# Nanobody substitutions against a streptococcal folate enzyme

The target is 2-amino-4-hydroxy-6-hydroxymethyldihydropteridine diphosphokinase from Streptococcus, an enzyme of folate synthesis. The site comprises two helical stretches, the loop following the first, and neighboring strand and loop residues. The binder is a 121-residue nanobody.

Target sequence: MKHLAYLSIGGNMGNRQAYLQAALDKLASHPGCQLGLVSNIYETPAWGKTDQADFLNLACQVYTDLSAQDFLSACQNIEQELDRVRIEKWGQRTIDLDIIFWDEEKIQEENLIVPHPYAHERAFVLNPLAEIASDYRHPILKKVVSDLLAELGEQKDIKIFK

Starting nanobody: QVQLQESGGGLVQAGGSLRLSCAASGTTISDNSMGWYRQAPGKEREFVAAITYDGSTFYADSVKGRFTISRDNAKNTVYLQMNSLKPEDTAVYYCAVKERTYLFIPSEYYWGQGTQVTVSS

Modelled complex:
Amino acid sequence: MKHLAYLSIGGNMGNRQAYLQAALDKLASHPGCQLGLVSNIYETPAWGKTDQADFLNLACQVYTDLSAQDFLSACQNIEQELDRVRIEKWGQRTIDLDIIFWDEEKIQEENLIVPHPYAHERAFVLNPLAEIASDYRHPILKKVVSDLLAELGEQKDIKIFK
Amino acid sequence: QVQLQESGGGLVQAGGSLRLSCAASGTTISDNSMGWYRQAPGKEREFVAAITYDGSTFYADSVKGRFTISRDNAKNTVYLQMNSLKPEDTAVYYCAVKERTYLFIPSEYYWGQGTQVTVSS
């Protein structure tokens, strides 16, 4: 496999754990992909939305021979397949697969920005990611993931899900 | 033991269509993931399309909307319908099986011998 991608996978709808597992199964099933390390699942409060379940998030490595654009398309296909109901209201998506890193590259395309532009500000991304990539140096910020996580400070409400 | 036999390649004019077939033996295609790859001279092998054990399909952006992967489990055969062919689709096309394994166990891959597709302008 020629490339290494880091994904953040999350959801807050339905059987959240089953959807995360299904996303991993679909990635592992793709002939151009092979799973690497997978983090624990973390639970994050549904900020400002009292009618929603808490978010579950994990991070994983995917080794792939796909181009970055074809890998994005595969992730989007998995999201669409697991999201059987199209709902226009926010907070109703079944599962999100976000590409955080691609090799050590910087990608700036209309539909794909890598490293993910907001990952370093999101505890629900950095906590799982630090389990599998603590020493990974962010190609723009020039800091390792563990330092980026430390800069966020204390996250009292984020915990490992069972 | 696992053997893949591609067929259906040939010479076609731009804008034309071909249907590739991949007959499998020594494995059950419905239990595994099947893929089509292609390799043009002097280029690396590249992904074209896949159908996974649960029937999900995936396409390279370069062929999306023009190519369709399908399977016939009773015949243990995977197909690639290629429409609106372009000269850049010229390549040797390979069928592959990725055996389904537990998530963290590396999968075994088996490859066919390839079939030539040539698209003339």

Numbering is sequential along each chain and follows no antibody scheme. All structures and binding outcomes here are computational estimates, and none has been measured. Each step modifies the current lead, initially the starting nanobody, and is compared with it.

## Step 1: A to S at position 50

Changing A to S at position 50, in CDR2, is predicted to diminish binding sharply. A50 rests against target P31, and the variant cannot be placed reliably. A hydroxyl may be poorly tolerated beside that nonpolar ring.

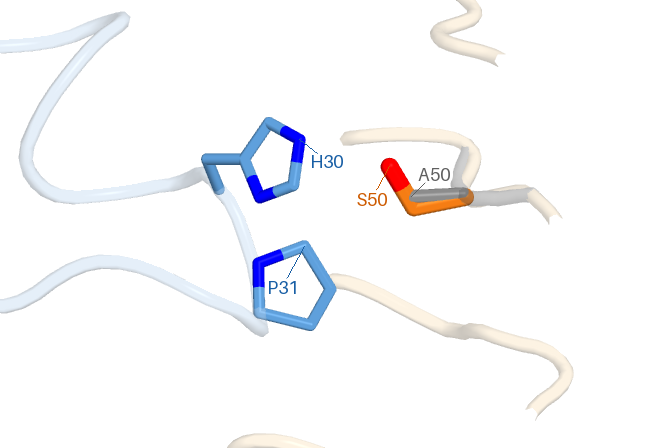
A to S at position 50, overlaid on the earlier pose near target H30 and P31, with the old side chain gray, the new one orange and target residues blue. Dashes in these pictures mark polar contacts in a single prediction; the text counts only contacts that most of the models share.

## Step 2: M to F at position 34, T to V at 101, S to A at 107

With these substitutions in CDR1 and CDR3, the modelled interaction gets much weaker. In the lead, M34 grazes target P31, S107 grazes target Q34, and T101 has no persistent partner. Such marginal contacts do not explain why the variant lacks a dependable binding mode.

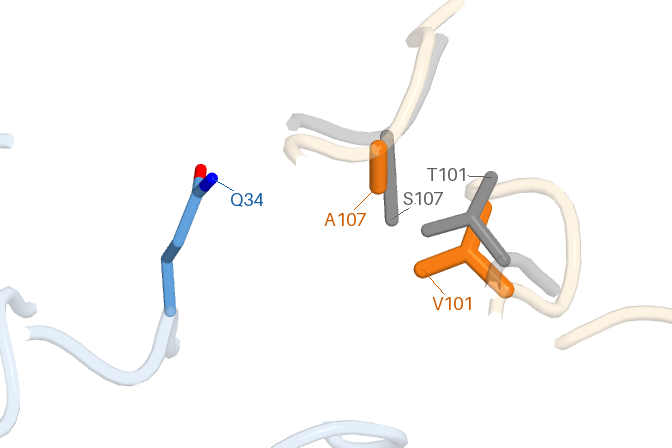
S to A at position 107 and T to V at 101, with target Q34.

## Step 3: F to Y at position 58

Predicted binding is improved by F to Y at position 58, in CDR2. Both rings lie against target H30, A74, N77 and I78, bridging the loop and the second helix. Tyrosine preserves that fit and adds a hydroxyl, though no new contact accounts for the gain. This variant becomes the current lead.

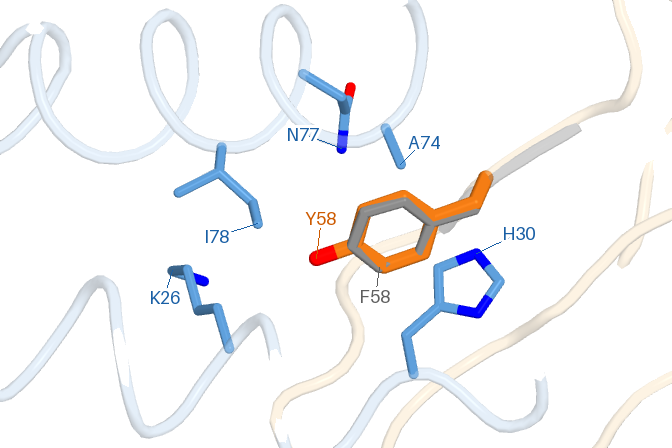
F to Y at position 58, with target K26, H30, A74, N77 and I78.

## Step 4: A to P at position 50

A to P at position 50 is predicted to destabilize the complex severely. No credible arrangement replaces the one holding A50 against target P31. Proline may distort the binder's strand, and together with the serine result this suggests a need for a small, plain, nonpolar residue.

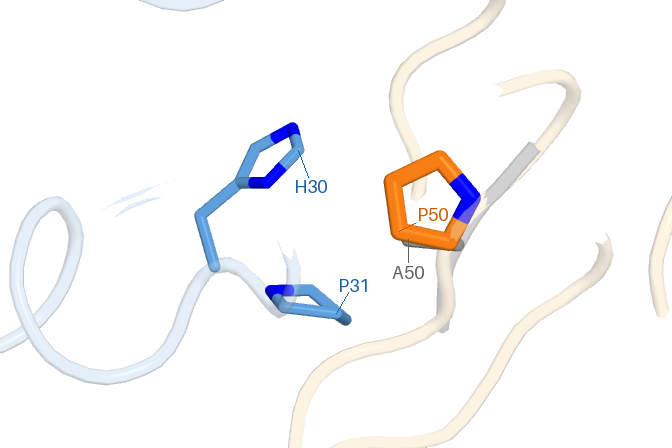
A to P at position 50, overlaid on the earlier pose near target H30 and P31.

## Step 5: S to M at position 56

S to M at position 56, in CDR2, is predicted to boost binding. Serine's hydrogen bond to target K26 gives way to packing against K26, N77, I78 and E81, while binder T57 loses a backbone hydrogen bond to N77. Methionine's flexible chain probably repays these losses by covering the isoleucine and the carbon stems of its polar neighbors. M56 is carried forward.

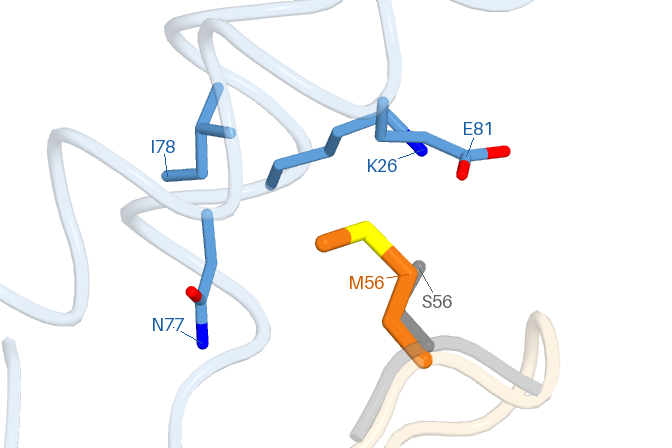
S to M at position 56, with target K26, N77, I78 and E81.

## Step 6: N to D at position 32, T to I at 52, F to W at 104

Predicted binding is greatly reduced by these substitutions, one in each CDR. Position 32 has no lasting target contact either way. I52 retains threonine's contact with target S29 and adds K26, whereas W104 loses phenylalanine's contact with target V38. Binder Y58 gains a hydrogen bond to the K26 backbone, and target P31 gains binder Y37 as a packing partner but loses S33. These mixed changes identify no single cause.

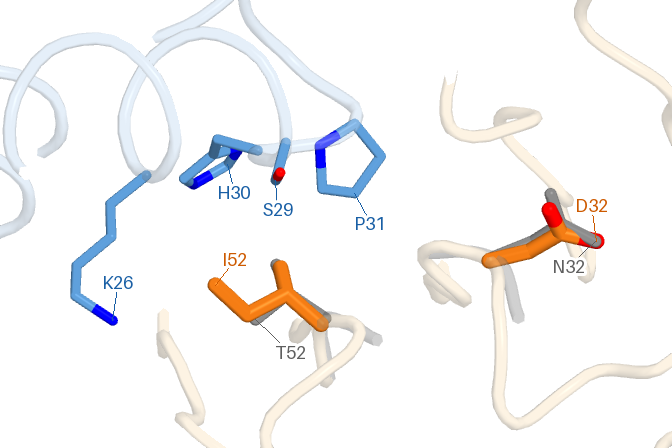
T to I at position 52 and N to D at 32, with target K26, S29, H30 and P31.

## Step 7: S to I at position 33, K to Y at 98, Y to D at 109

The modelled interaction gets far weaker with this CDR1 and CDR3 combination. All three original residues touch target P31 and hydrogen-bond to the target backbone: S33 at S29, K98 at A28, H30 and C33, and Y109 at P31. The variant has no reliable placement, plausibly because so much of this network is disturbed at once.

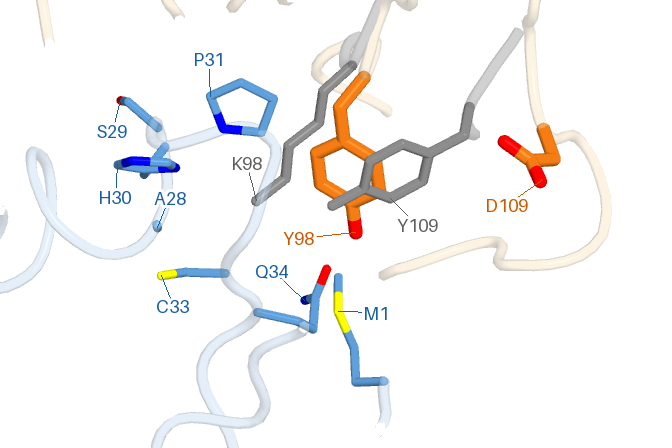
K to Y at position 98 and Y to D at 109, overlaid on the earlier pose near target M1, A28, S29, H30, P31, C33 and Q34.

## Step 8: F to W at position 104

Alone, F to W at position 104 leaves predicted binding essentially unchanged. The contact with target V38 again disappears, while binder Y53 gains a hydrogen bond to target D25. The V38 contact seems dispensable, and tryptophan by itself does not reproduce step 6. The lead keeps F104.

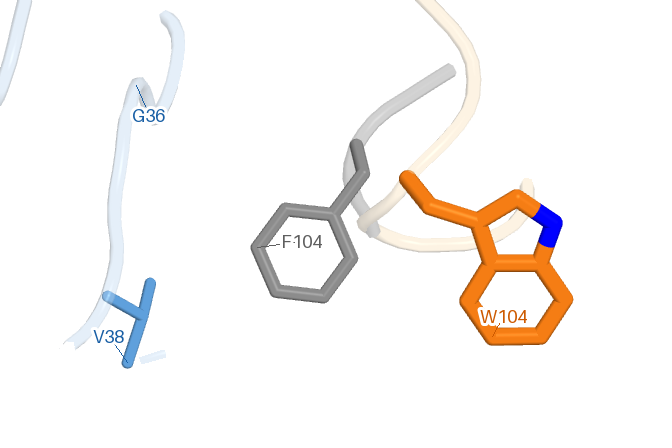
F to W at position 104, with target G36 and V38.

## Step 9: Y to F at position 53

Y to F at position 53, in CDR2, is predicted to diminish binding substantially. Either ring sits against target S29, so the contacts do not explain the drop. Phenylalanine lacks the hydroxyl that reached target D25 in step 8, but that bond is not an established feature of this lead.

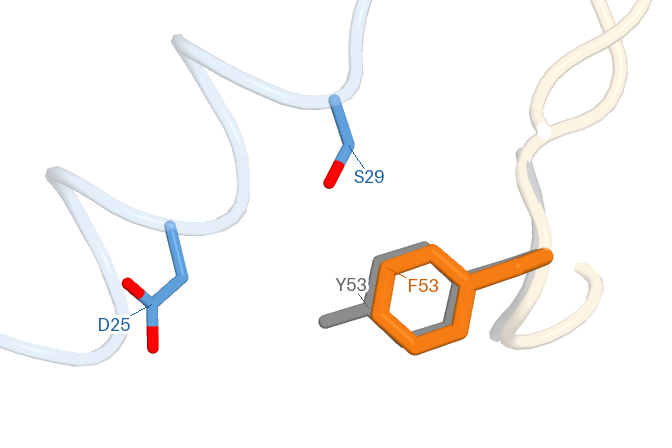
Y to F at position 53, with target D25 and S29.

## Step 10: N to D at position 32, T to I at 52, Y to I at 109

Together these substitutions are predicted to stabilize the complex. D32 has no consistent partner, I52 touches target K26 as well as S29, and binder Y58 gains a hydrogen bond to the K26 backbone. I109 merely brushes target P31, giving up tyrosine's packing against M1 and P31 and its bond to the P31 backbone. Binder S33 and Y37 also lose contacts with P31, and binder D54 comes near the similarly charged target E81.

Step 6 shares the first two substitutions, so their effect appears to depend on the accompanying CDR3 residues. None can be credited alone, and all three enter the current lead.

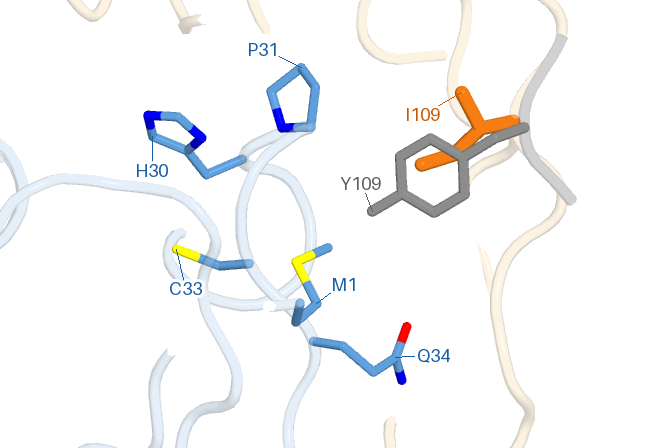
Y to I at position 109, with target M1, H30, P31, C33 and Q34.

## Step 11: Y to D at position 58, K to G at 98, P to F at 106

This CDR2 and CDR3 set is predicted to destabilize the complex greatly, leaving no trustworthy model of it. Binder P106 only skims target Q34. The likelier causes are losing the Y58 ring against target H30 and the second helix, and the K98 amine that bonds to the target backbone.

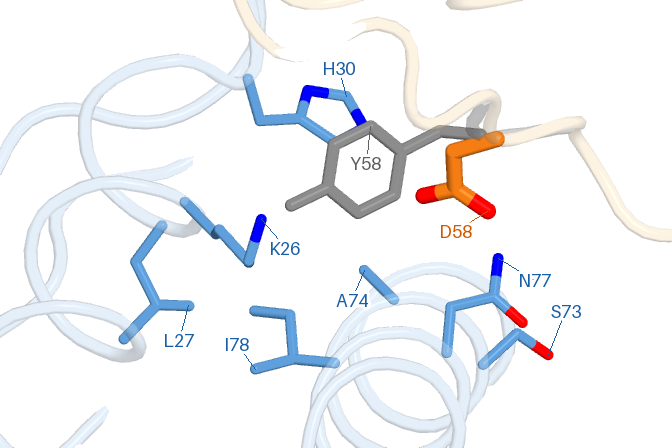
Y to D at position 58, overlaid on the earlier pose near target K26, L27, H30, S73, A74, N77 and I78.

## Step 12: P to T at position 106

Predicted binding is about the same after P to T at position 106, in CDR3. A glancing contact with target Q34 becomes a hydrogen bond, which may merely replace a bond to water. The lead retains P106.

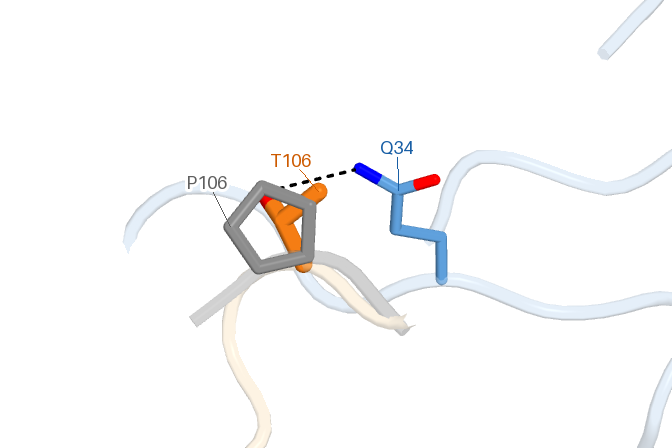
P to T at position 106, with target Q34.

## Step 13: M to H at position 56, L to V at 103, S to E at 107

These substitutions greatly reduce predicted binding, and the variant's position on the target is uncertain. Histidine may fit poorly where M56 spans target K26, N77, I78 and E81. Valine may be too short for L103's partners, target L24 and L35, while E107 adds charge near target Q34. Their separate effects are unresolved.

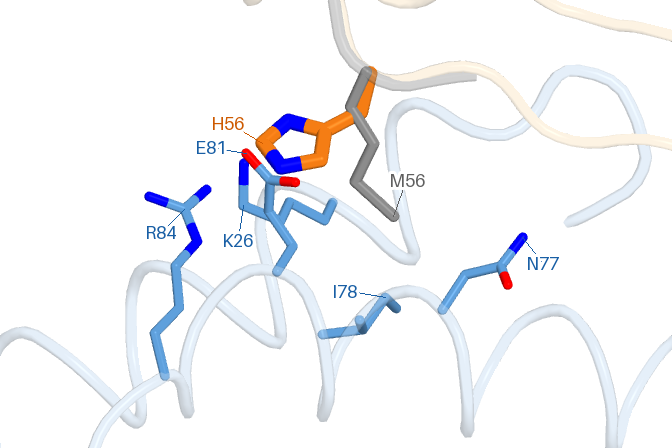
M to H at position 56, overlaid on the earlier pose near target K26, N77, I78, E81 and R84.

## Step 14: Y to F at position 53

On the current lead, Y to F at position 53 leaves the modelled interaction about as strong as before. Both rings now contact target D25 as well as S29. The contrast with step 9 suggests that the hydroxyl's importance depends on the surrounding sequence. Y53 stays.

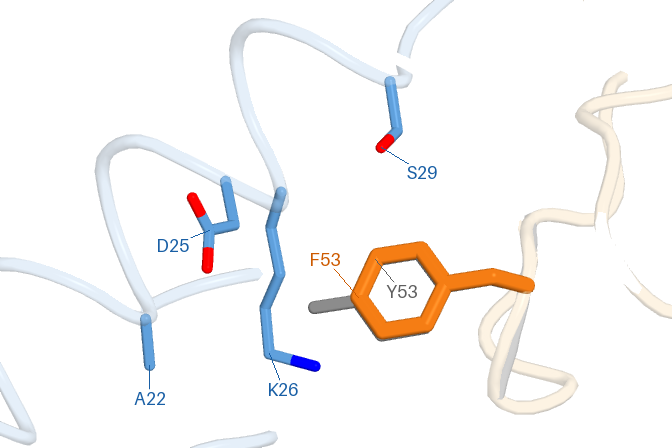
Y to F at position 53, with target A22, D25, K26 and S29.

## Step 15: I to Y at position 52, Y to R at 53, Y to N at 58

Predicted binding is drastically reduced by these CDR2 substitutions, and no convincing complex emerges. Y52 may crowd target K26 and S29, R53 removes the ring against D25 and S29, and N58 probably cannot fill the space between target H30 and I78. Any of these could contribute.

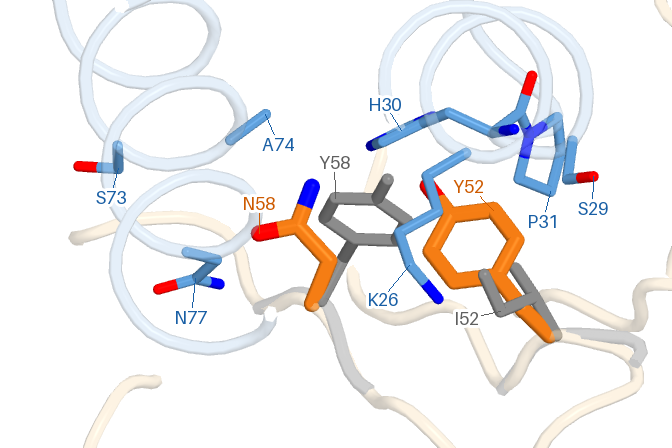
Y to N at position 58 and I to Y at 52, overlaid on the earlier pose near target K26, S29, H30, P31, S73, A74 and N77.

## Step 16: Y to R at position 53, T to A at 57, Y to F at 58

The modelled interaction gets much weaker with this CDR2 combination, which cannot be positioned with confidence. Binder T57 only brushes target N77, while F58 cannot form tyrosine's bond to the target K26 backbone. Since the starting design accommodates F58, R53 is a suspect, although it is never tested alone.

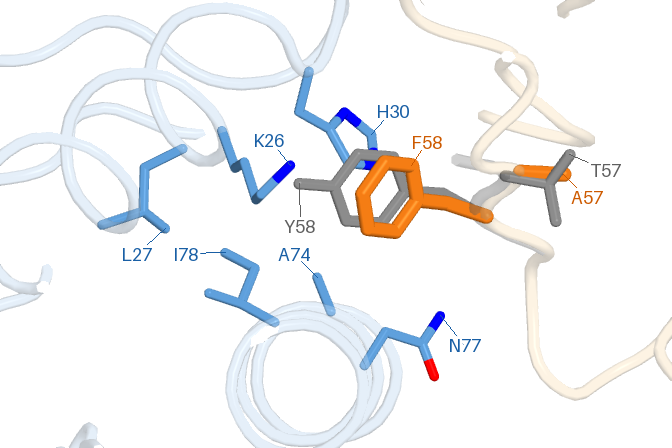
Y to F at position 58 and T to A at 57, overlaid on the earlier pose near target K26, L27, H30, A74, N77 and I78.

## Step 17: I to L at position 52

I to L at position 52 is predicted to diminish binding markedly. Leucine keeps the contacts with target K26 and S29 and adds H30. Binder Y53 and R100 gain a hydrogen bond and a salt bridge, respectively, to target D25, binder S33 regains P31, and D54 no longer sits close to target E81. However, Y58 loses its bond to the K26 backbone. Leucine's different branching may shift the fit, but these mostly favorable-looking changes do not explain so large a drop.

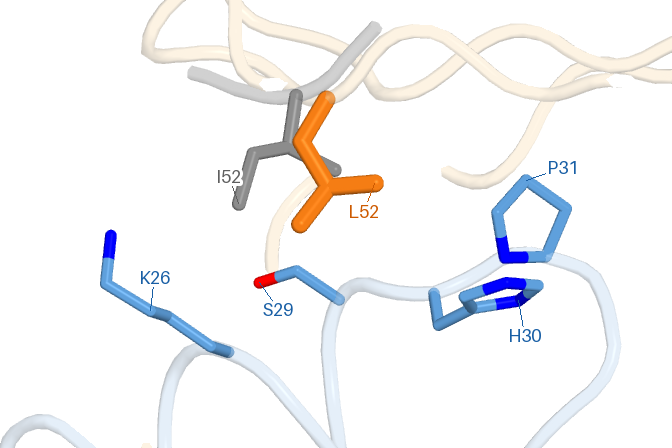
I to L at position 52, with target K26, S29, H30 and P31.

## The final design

The best design is the step 10 lead, carrying D32, I52, M56, Y58 and I109. Its predicted binding is greatly improved over the start, and its interface is modelled with confidence.

Final nanobody: QVQLQESGGGLVQAGGSLRLSCAASGTTISDDSMGWYRQAPGKEREFVAAIIYDGMTYYADSVKGRFTISRDNAKNTVYLQMNSLKPEDTAVYYCAVKERTYLFIPSEIYWGQGTQVTVSS

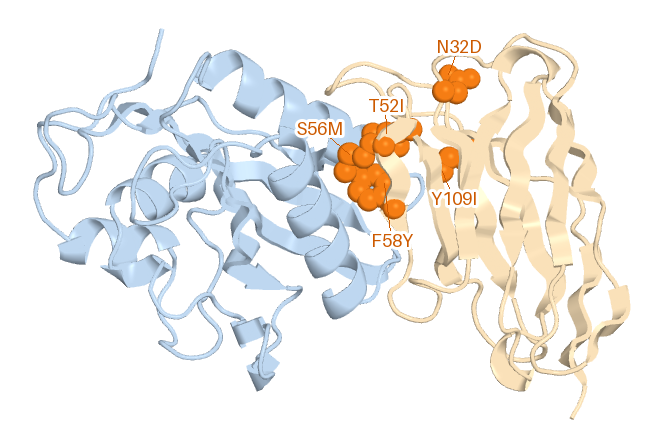
The final complex, with the target pale blue, the binder pale orange and side chains that differ from the start as orange spheres.

## What this target wants

The predictions favor a binder that grips the loop around target P31 and covers the adjoining helices. The clearest preferences are alanine at 50 against P31, flexible nonpolar methionine at 56, and tyrosine at 58 against H30 and the second helix. In the final background, isoleucine at 52 is preferred to leucine, and either tyrosine or phenylalanine serves at 53.

Other contacts look worth preserving, though none is tested alone. Binder S33, Y37 and K98 donate hydrogen bonds to the target backbone, and F47 and L103 supply hydrophobic packing. Binder E44 and D54 form salt bridges with target K2 and K26, respectively, and binder D61 bonds to target S73.

The models disfavor serine or proline at 50 and combinations that remove K98 or the ring at 58. Tryptophan at 104 and threonine at 106 offer no predicted gain. Extra contacts do not guarantee stronger predicted binding, and a substitution needs reassessing whenever the surrounding sequence changes.